Engineer: A tyrosine sits at the very end of a helix in this site, just where the chain turns into a loop. The target is a DinB family protein from Chloroflexota: MTARTKEQLLQELQRSQQNVVALLESMAPVQDWQPESVEWSFRYIAAHLATVEQKCYLQRVMRIASGERPYFSHFTNSGVNYSRCDLRDSLRRWIALRQKLIAFVRQLSERQLRLTGVHEAIGPLTVLDLLQEILEQDQGHFRHLLQLIDDYYEEQYGSRPGGPQGGRRGSQNGTSHHGPAHQRAR

The starting design is a 91-residue minibinder: MKKEEKIEEEIHKNGKKLMKLFKELYEEKEKKVEKKQKSDKESKKTAELYKEVFKLAFKILKKLAKNNIKGKLFEMAKKLAIVFLQFLIDF

In silico complex, binder last:
């Protein structure tokens, strides 16, 4: 792996996170709104992003770099209740975790960058392969948020003359399994 | 309809259009990165979308500032327009 490729991915990961954070921050005042299709609220999405970074991405990167040659099954986080996680707190946590992940990868030697783990669905992967997967997940979240924000504005414009009103409060089932692939960590 | 209500309706209409165009621009950007190739037609479409998104985002911001419009939806529209402009600067 070349040092230029590592730095390019790290810069893209910082930028892709900043873009997702900006969309979520703009929706903080209505963080409990969700569409009628029982999708996740913005609160749940933000909390999910921080949790996946902490319990999935950062752990997997560190285990590969340690030389343990880990085996990764599909990540699951079902049953977690994010209803008490404030959106802005979740974003602060996610930002800090991404900074930790970037700093950790930046210090890896060429030897560590050649180490691999195995994901049950993807097969062998290096740290940089995992970073590429994380980047693709960020981009999927950005698209999903654009659609959710669009849905929010369509709902608000349709009810406009009396004043805007949010969607349903809180998701009783924030782990909707019919959502797009970007809601599932690999 | 009061003048203020007409201005607010214009901002909502332009905000909806801005969202649609930005989604199209983002999709065009993803095609370029994925394939690492582009045709003349795709490059022209991306340039046109870039210009339209930029103009609408500025139009919304200027209308909000000029008319001192307040309210939760308008503050959110302002934040989104700024987010999209920042995205275009980094594009």

Analyst: That is the target's Tyr157, at one edge of a mostly helical surface met by the binder's first and third helices. All structures and binding outcomes here are computed, not measured.

Engineer: Met76, in the binder's third helix, rests against the target's Met27 and Tyr152. How would Met76→Lys change the interaction?

Analyst: It is predicted to weaken it greatly. The mutant has no reliable placement on the target, probably because a charged amine is poorly accommodated between those hydrophobic side chains.

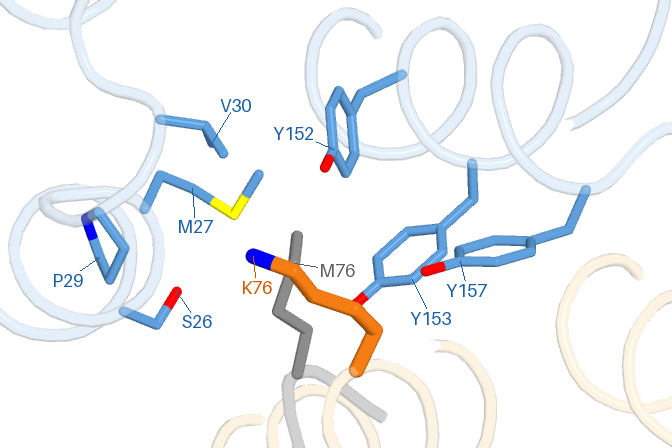
Met76→Lys near the target's Met27 and Tyr152, with the old side chain gray, the new one orange and target residues blue. Each close-up shows one of several predicted models, with close polar atoms joined by dashes; some don't hold up in repeat predictions, and the text doesn't count them.

Engineer: In the first helix, Phe22 touches the target's Phe142 and Leu146, while Lys23 touches Leu146, hydrogen-bonds to Gln147 and forms a salt bridge with Asp150. Does Phe22→Ile + Lys23→Phe tend to improve or spoil binding?

Analyst: It tends to spoil predicted binding, and no trustworthy arrangement emerges. The pair gives up both an aromatic ring at 22 and a positive charge at 23, so either could be responsible.

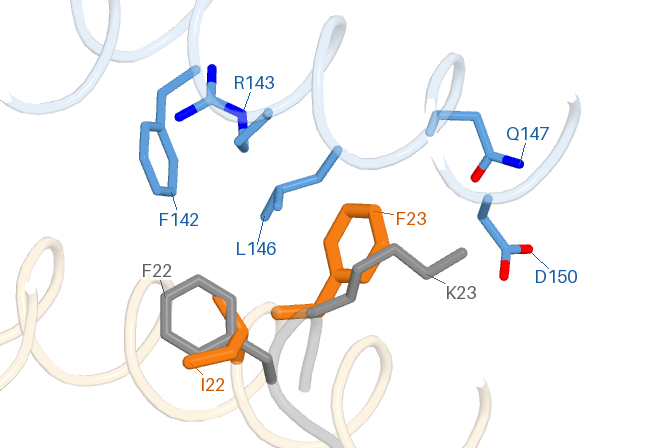
Phe22→Ile + Lys23→Phe beside the target's Phe142, Leu146, Gln147 and Asp150.

Engineer: Phe87, late in the third helix, lies against the target's Asn19 and Phe142. Would Phe87→Pro lose grip?

Analyst: Yes, its modelled grip loosens drastically, leaving its position uncertain. Proline removes the aromatic ring and lacks the backbone hydrogen that a helix uses, so packing and helix shape may both suffer.

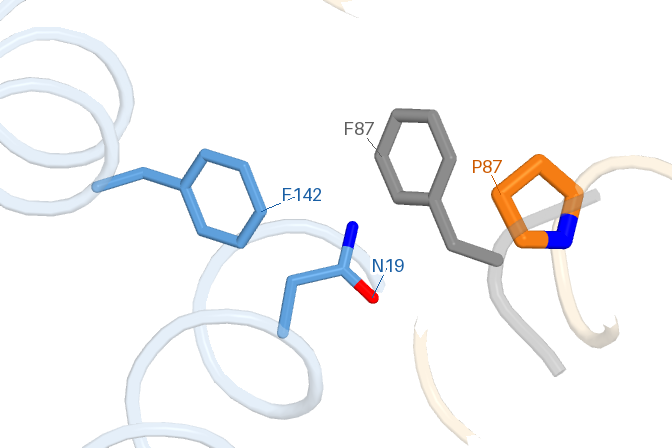
Phe87→Pro near the target's Asn19 and Phe142.

Engineer: Take Phe22 alone, against the target's Phe142 and Leu146. Is Phe22→Thr a poorer binder than the working design, still our starting sequence?

Analyst: Yes, a poorer one in the prediction, again without a dependable placement. Small, polar threonine presumably cannot cover the hydrophobic patch as a ring does.

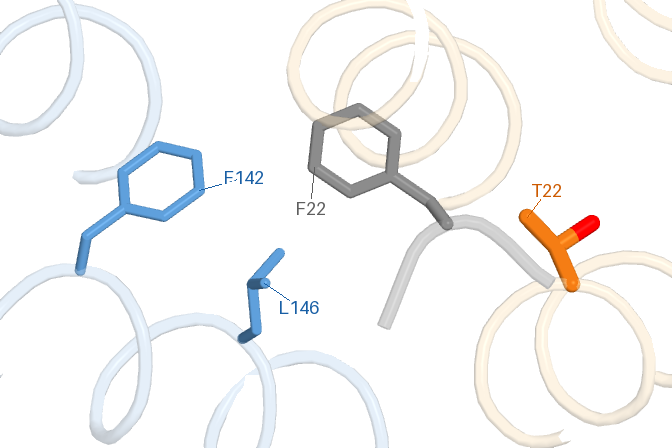
Phe22→Thr, laid onto the earlier design's pose, beside the target's Phe142 and Leu146.

Engineer: How would Lys23→Arg change things, given the lysine's contacts with the target's Leu146, Gln147 and Asp150?

Analyst: It is expected to strengthen the interaction, and this mutant becomes the working design. Arginine keeps those contacts and adds packing against Gln147, plausibly because its broad, flat tip offers more surface with the same charge. The binder's Lys16 also gains a hydrogen bond to the target's Tyr157 backbone.

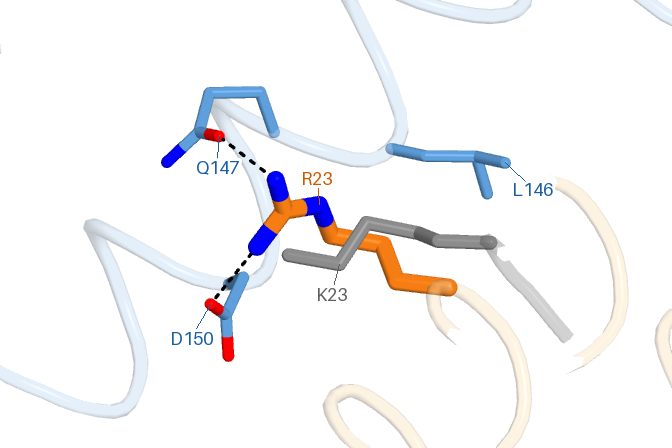
Lys23→Arg with the target's Leu146, Gln147 and Asp150.

Engineer: His12, in the first helix, now both touches and hydrogen-bonds to the target's Tyr157. Does His12→Arg help or harm?

Analyst: It harms modelled binding. Arginine still touches Tyr157, but its hydrogen bond is gone, as is the one from the binder's Lys16. A long, flexible chain may seat against the tyrosine less precisely than a compact ring.

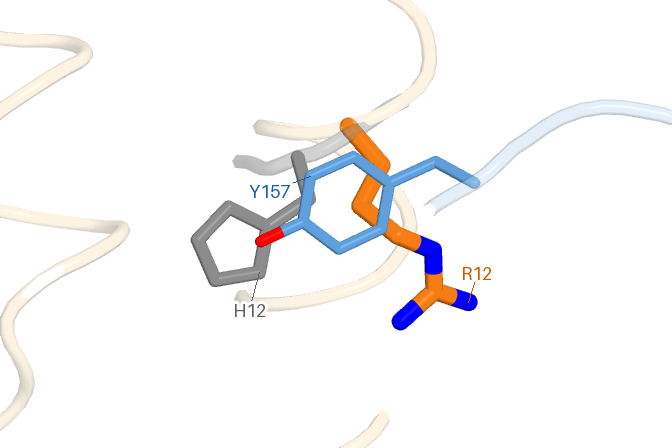
His12→Arg beside the target's Tyr157.

Engineer: Glu30, farther along that helix, packs against the target's Arg143 and pairs with its charge. Would Glu30→Asp loosen the grip?

Analyst: Yes, severely, by prediction. The salt bridge survives, but the packing disappears, along with the binder's hydrogen bonds to the target's Tyr157. Aspartate is one carbon shorter, which suggests that reach matters here as well as charge.

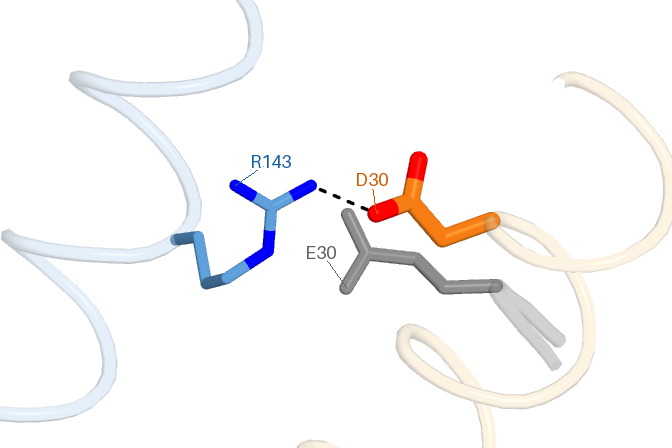
Glu30→Asp facing the target's Arg143.

Engineer: Lys13, in the first helix, has no lasting contact with the target. Is Lys13→Gln a poorer binder than the working design?

Analyst: No, it is predicted to be a better one, and it carries forward alongside Arg23. Glutamine's amide hydrogen-bonds to the backbone of the target's Tyr157. That likely helps fasten this edge, since backbone groups at a helix end often have bonding capacity to spare.

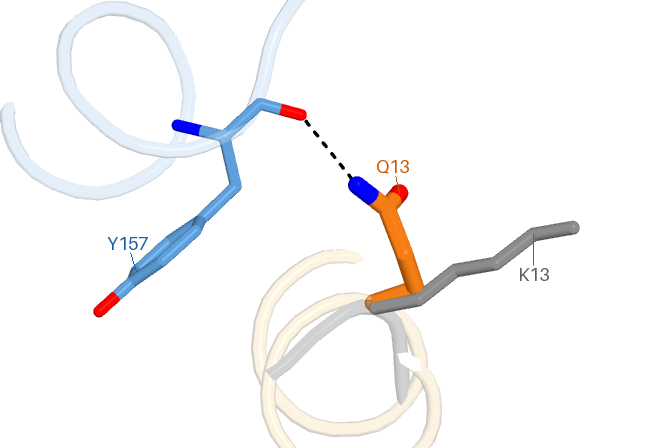
Lys13→Gln beside the target's Tyr157.

Engineer: With Gln13 in place, His12 simply packs against the target's Tyr157. How would His12→Arg affect the interaction now?

Analyst: It would weaken it greatly in the model. Arginine maintains contact with Tyr157, but Gln13 loses its hydrogen bond, and the binder's Met76 and Leu80 part from the target's Tyr153 and Met27, respectively. The longer side chain seems to disturb how both helices sit.

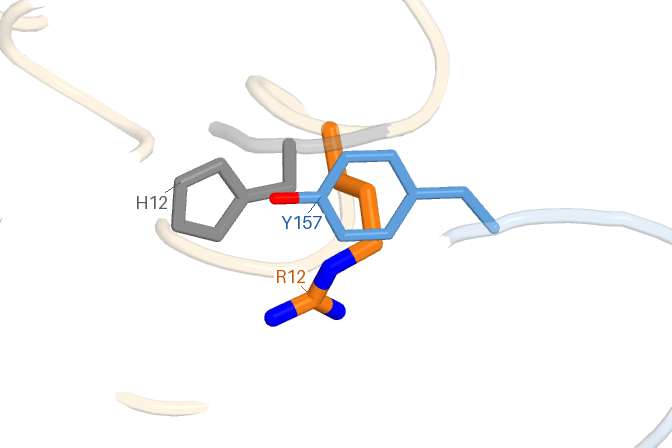
His12→Arg against the target's Tyr157, in the design carrying Gln13.

Engineer: Val83, in the third helix, touches the target's Ala22. Does Val83→Ile tend to improve or spoil binding?

Analyst: It spoils computed binding badly. Isoleucine reaches the target's Leu23 as well as Ala22, but the binder shifts, losing Gln13's hydrogen bond and Met19's contact with the target's Ile149. There is probably too little room for the extra carbon.

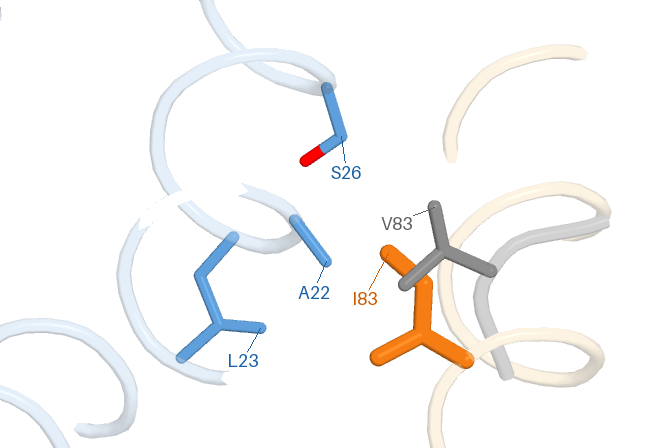
Val83→Ile near the target's Ala22, Leu23 and Ser26.

Engineer: In the first helix, His12 rests on the target's Tyr157, and Gly15 only grazes Tyr153. Would His12→Ile + Gly15→Val lose grip?

Analyst: Yes, its predicted grip loosens. Both new residues pack against Tyr153, and Ile12 also touches Tyr157, but the binder's Met19 and Met76 lose Tyr153, and Gln13 loses its hydrogen bond. The branched side chains may displace useful contacts, though their separate effects are unknown.

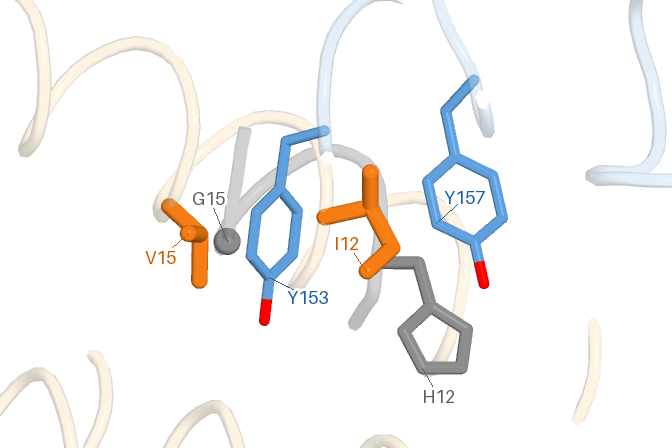
His12→Ile + Gly15→Val against the target's Tyr153 and Tyr157.

Engineer: Lys79, in the third helix, touches the target's Ser26 and sits near its Arg88, another positive charge. Is Lys79→Met a poorer binder?

Analyst: Yes, it is expected to be poorer. Methionine removes the like-charge pairing and touches the target's Glu25 as well as Ser26, while the binder's Met76 loses the target's Val30. These contacts don't clearly explain the decline.

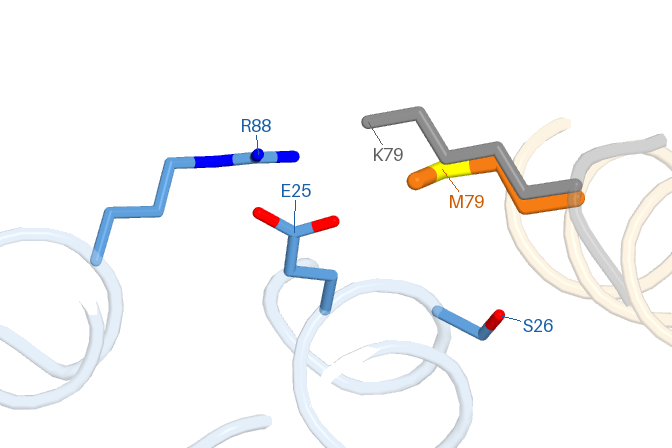
Lys79→Met near the target's Glu25, Ser26 and Arg88.

Engineer: Met19, in the first helix, spans the target's Leu146, Ile149, Asp150 and Tyr153, while Arg23 engages Leu146, Gln147 and Asp150. How would Met19→Leu + Arg23→Lys change the interaction?

Analyst: It is predicted to weaken it sharply. Leucine retains only Ile149 and Tyr153, and lysine keeps Leu146 and the Asp150 salt bridge but loses Gln147. The earlier comparison favors arginine at 23, so that reversal probably contributes. Leucine's shorter reach may too, but it isn't tested alone.

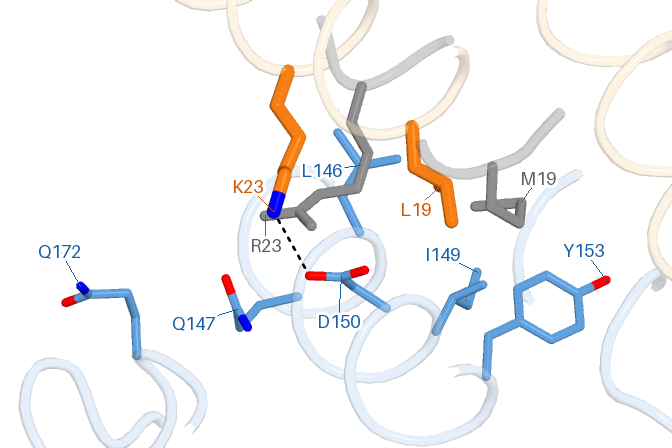
Met19→Leu + Arg23→Lys near the target's Leu146, Gln147, Ile149, Asp150 and Tyr153.

Engineer: Phe22 touches the target's Phe142 and Leu146, and Phe84, in the third helix, touches the target's Leu23 and Leu146. Does Phe22→Ile + Phe84→Val help or harm?

Analyst: It does great harm to modelled binding, and no convincing complex forms. Shrinking both rings around Leu146 likely leaves the hydrophobic center underfilled, although the loss can't be assigned to either change.

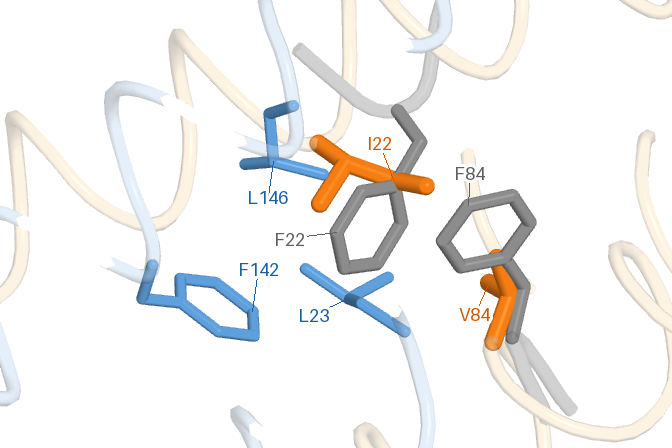
Phe22→Ile + Phe84→Val around the target's Leu23, Phe142 and Leu146.

Engineer: Lys16, in the first helix, lies against the target's Tyr153 and Tyr157 and forms a salt bridge with Glu154. Phe22 still meets Phe142 and Leu146. Would Lys16→Val + Phe22→Tyr lose grip?

Analyst: No, its predicted grip tightens, making this the working design. Valine keeps both tyrosine contacts without the salt bridge, and Tyr22 keeps the same partners, though Arg23 loses its hydrogen bond to the target's Gln147. A compact nonpolar group may suit the tyrosines while position 22 stays aromatic, but neither change can claim the gain alone.

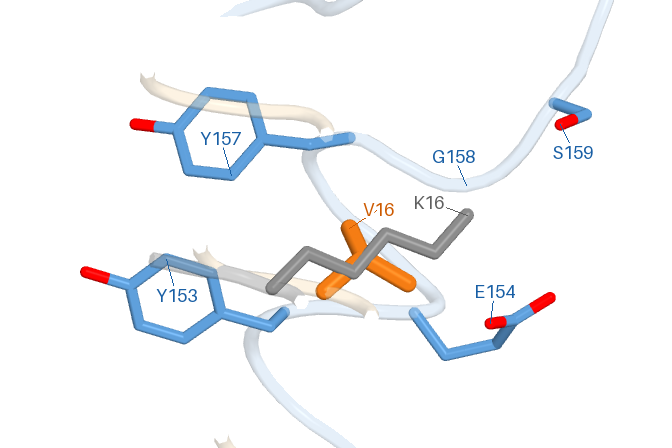
Lys16→Val near the target's Tyr153, Glu154 and Tyr157.

Engineer: Lys79 remains against the target's Ser26 and close to Arg88. Is Lys79→Met poorer than this working design?

Analyst: Yes, computed binding is poorer here too. Methionine keeps Ser26, and the binder's Arg23 even regains its hydrogen bond, so the contacts offer no explanation. Lysine may simply suit these polar surroundings better.

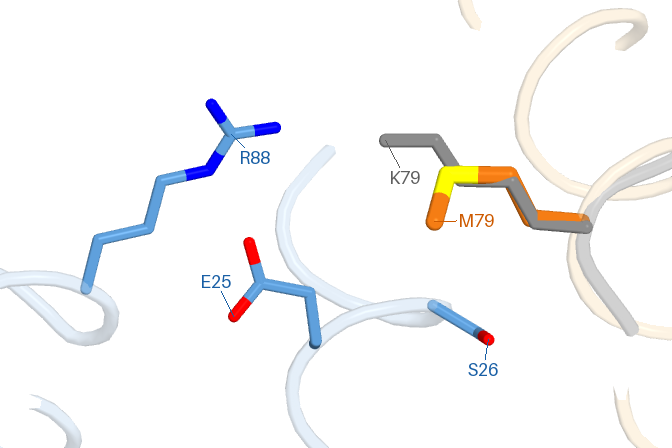
Lys79→Met beside the target's Glu25, Ser26 and Arg88, in the design carrying Val16 and Tyr22.

Engineer: Val83 still meets the target's Ala22. How would Val83→Ile affect the interaction in this background?

Analyst: It would weaken it greatly, according to the prediction. Isoleucine touches only Ala22, while the binder's Arg23, Met76 and Leu80 lose the target's Leu146, Tyr153 and Met27, respectively. This again suggests a tight spot where added bulk unseats other contacts.

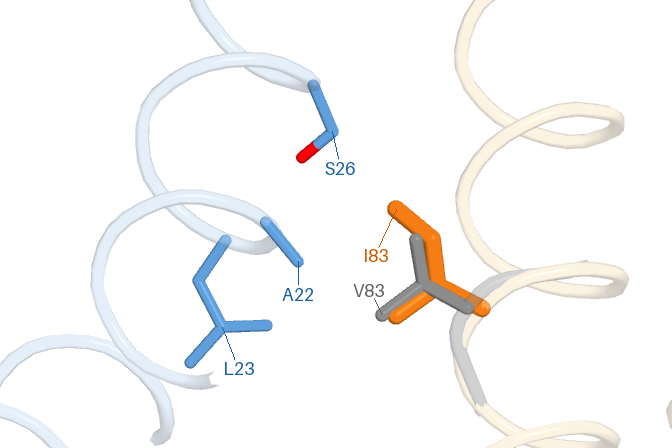
Val83→Ile near the target's Ala22, Leu23 and Ser26, in the design carrying Val16 and Tyr22.

Engineer: His12 continues to rest on the target's Tyr157. Does His12→Ser tend to improve or spoil binding?

Analyst: It tends to spoil predicted binding heavily. Serine still touches Tyr157, but the binder's Met76 and Leu80 lose the same partners as with arginine at 12. Since smaller and longer replacements both fare worse, histidine's ring shape probably matters.

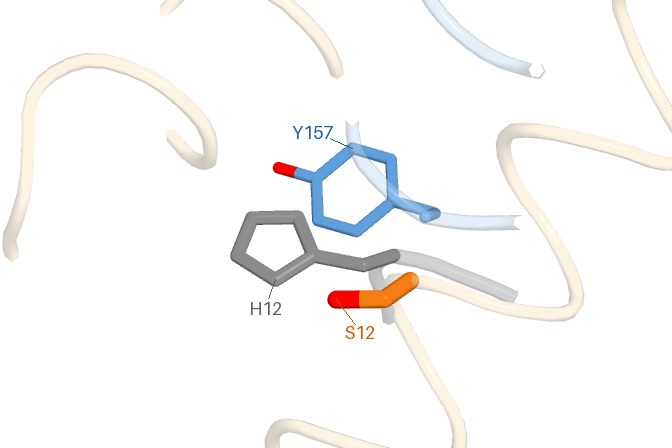
His12→Ser beside the target's Tyr157.

Engineer: Which design comes out best overall?

Analyst: The one carrying Lys13→Gln + Lys16→Val + Phe22→Tyr + Lys23→Arg. Its predicted binding is far better than the start's, and its interface is modelled with confidence: MKKEEKIEEEIHQNGVKLMKLYRELYEEKEKKVEKKQKSDKESKKTAELYKEVFKLAFKILKKLAKNNIKGKLFEMAKKLAIVFLQFLIDF

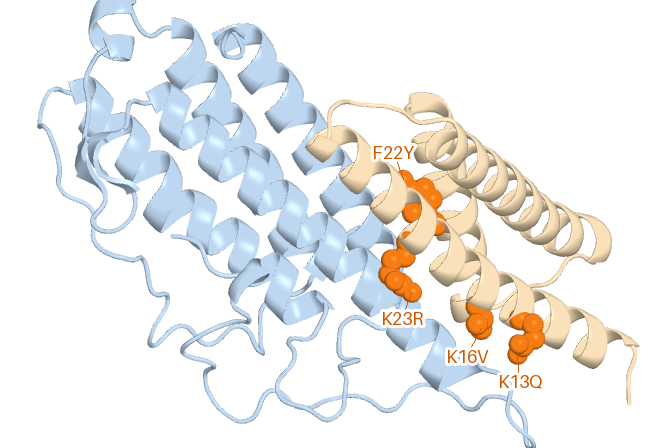
The whole final complex, with the target pale blue, the binder pale orange and side chains that differ from the start as orange spheres.

Engineer: What does this target want from a binder?

Analyst: The predictions favor an aromatic cover over the target's Phe142 and Leu146, supplied by the binder's Tyr22, Tyr26, Phe84 and Phe87. The binder's Met19, Met76 and Leu80 extend that nonpolar surface around the target's Tyr153. Of these, only 22, 76 and 87 are changed singly.

On the polar flank, they favor arginine at binder position 23 for the target's Gln147 and Asp150, and glutamate at 30 for its Arg143. Around the target's Tyr157, they favor histidine at 12 and glutamine at 13 to bond with the backbone, with valine at 16 supported only alongside Tyr22.

They argue against a positive charge at 76, proline at 87, loss of the ring at 22, a shorter acid at 30 and isoleucine in place of valine at 83. Even Lys79, despite the like charge nearby, is predicted to serve better than methionine.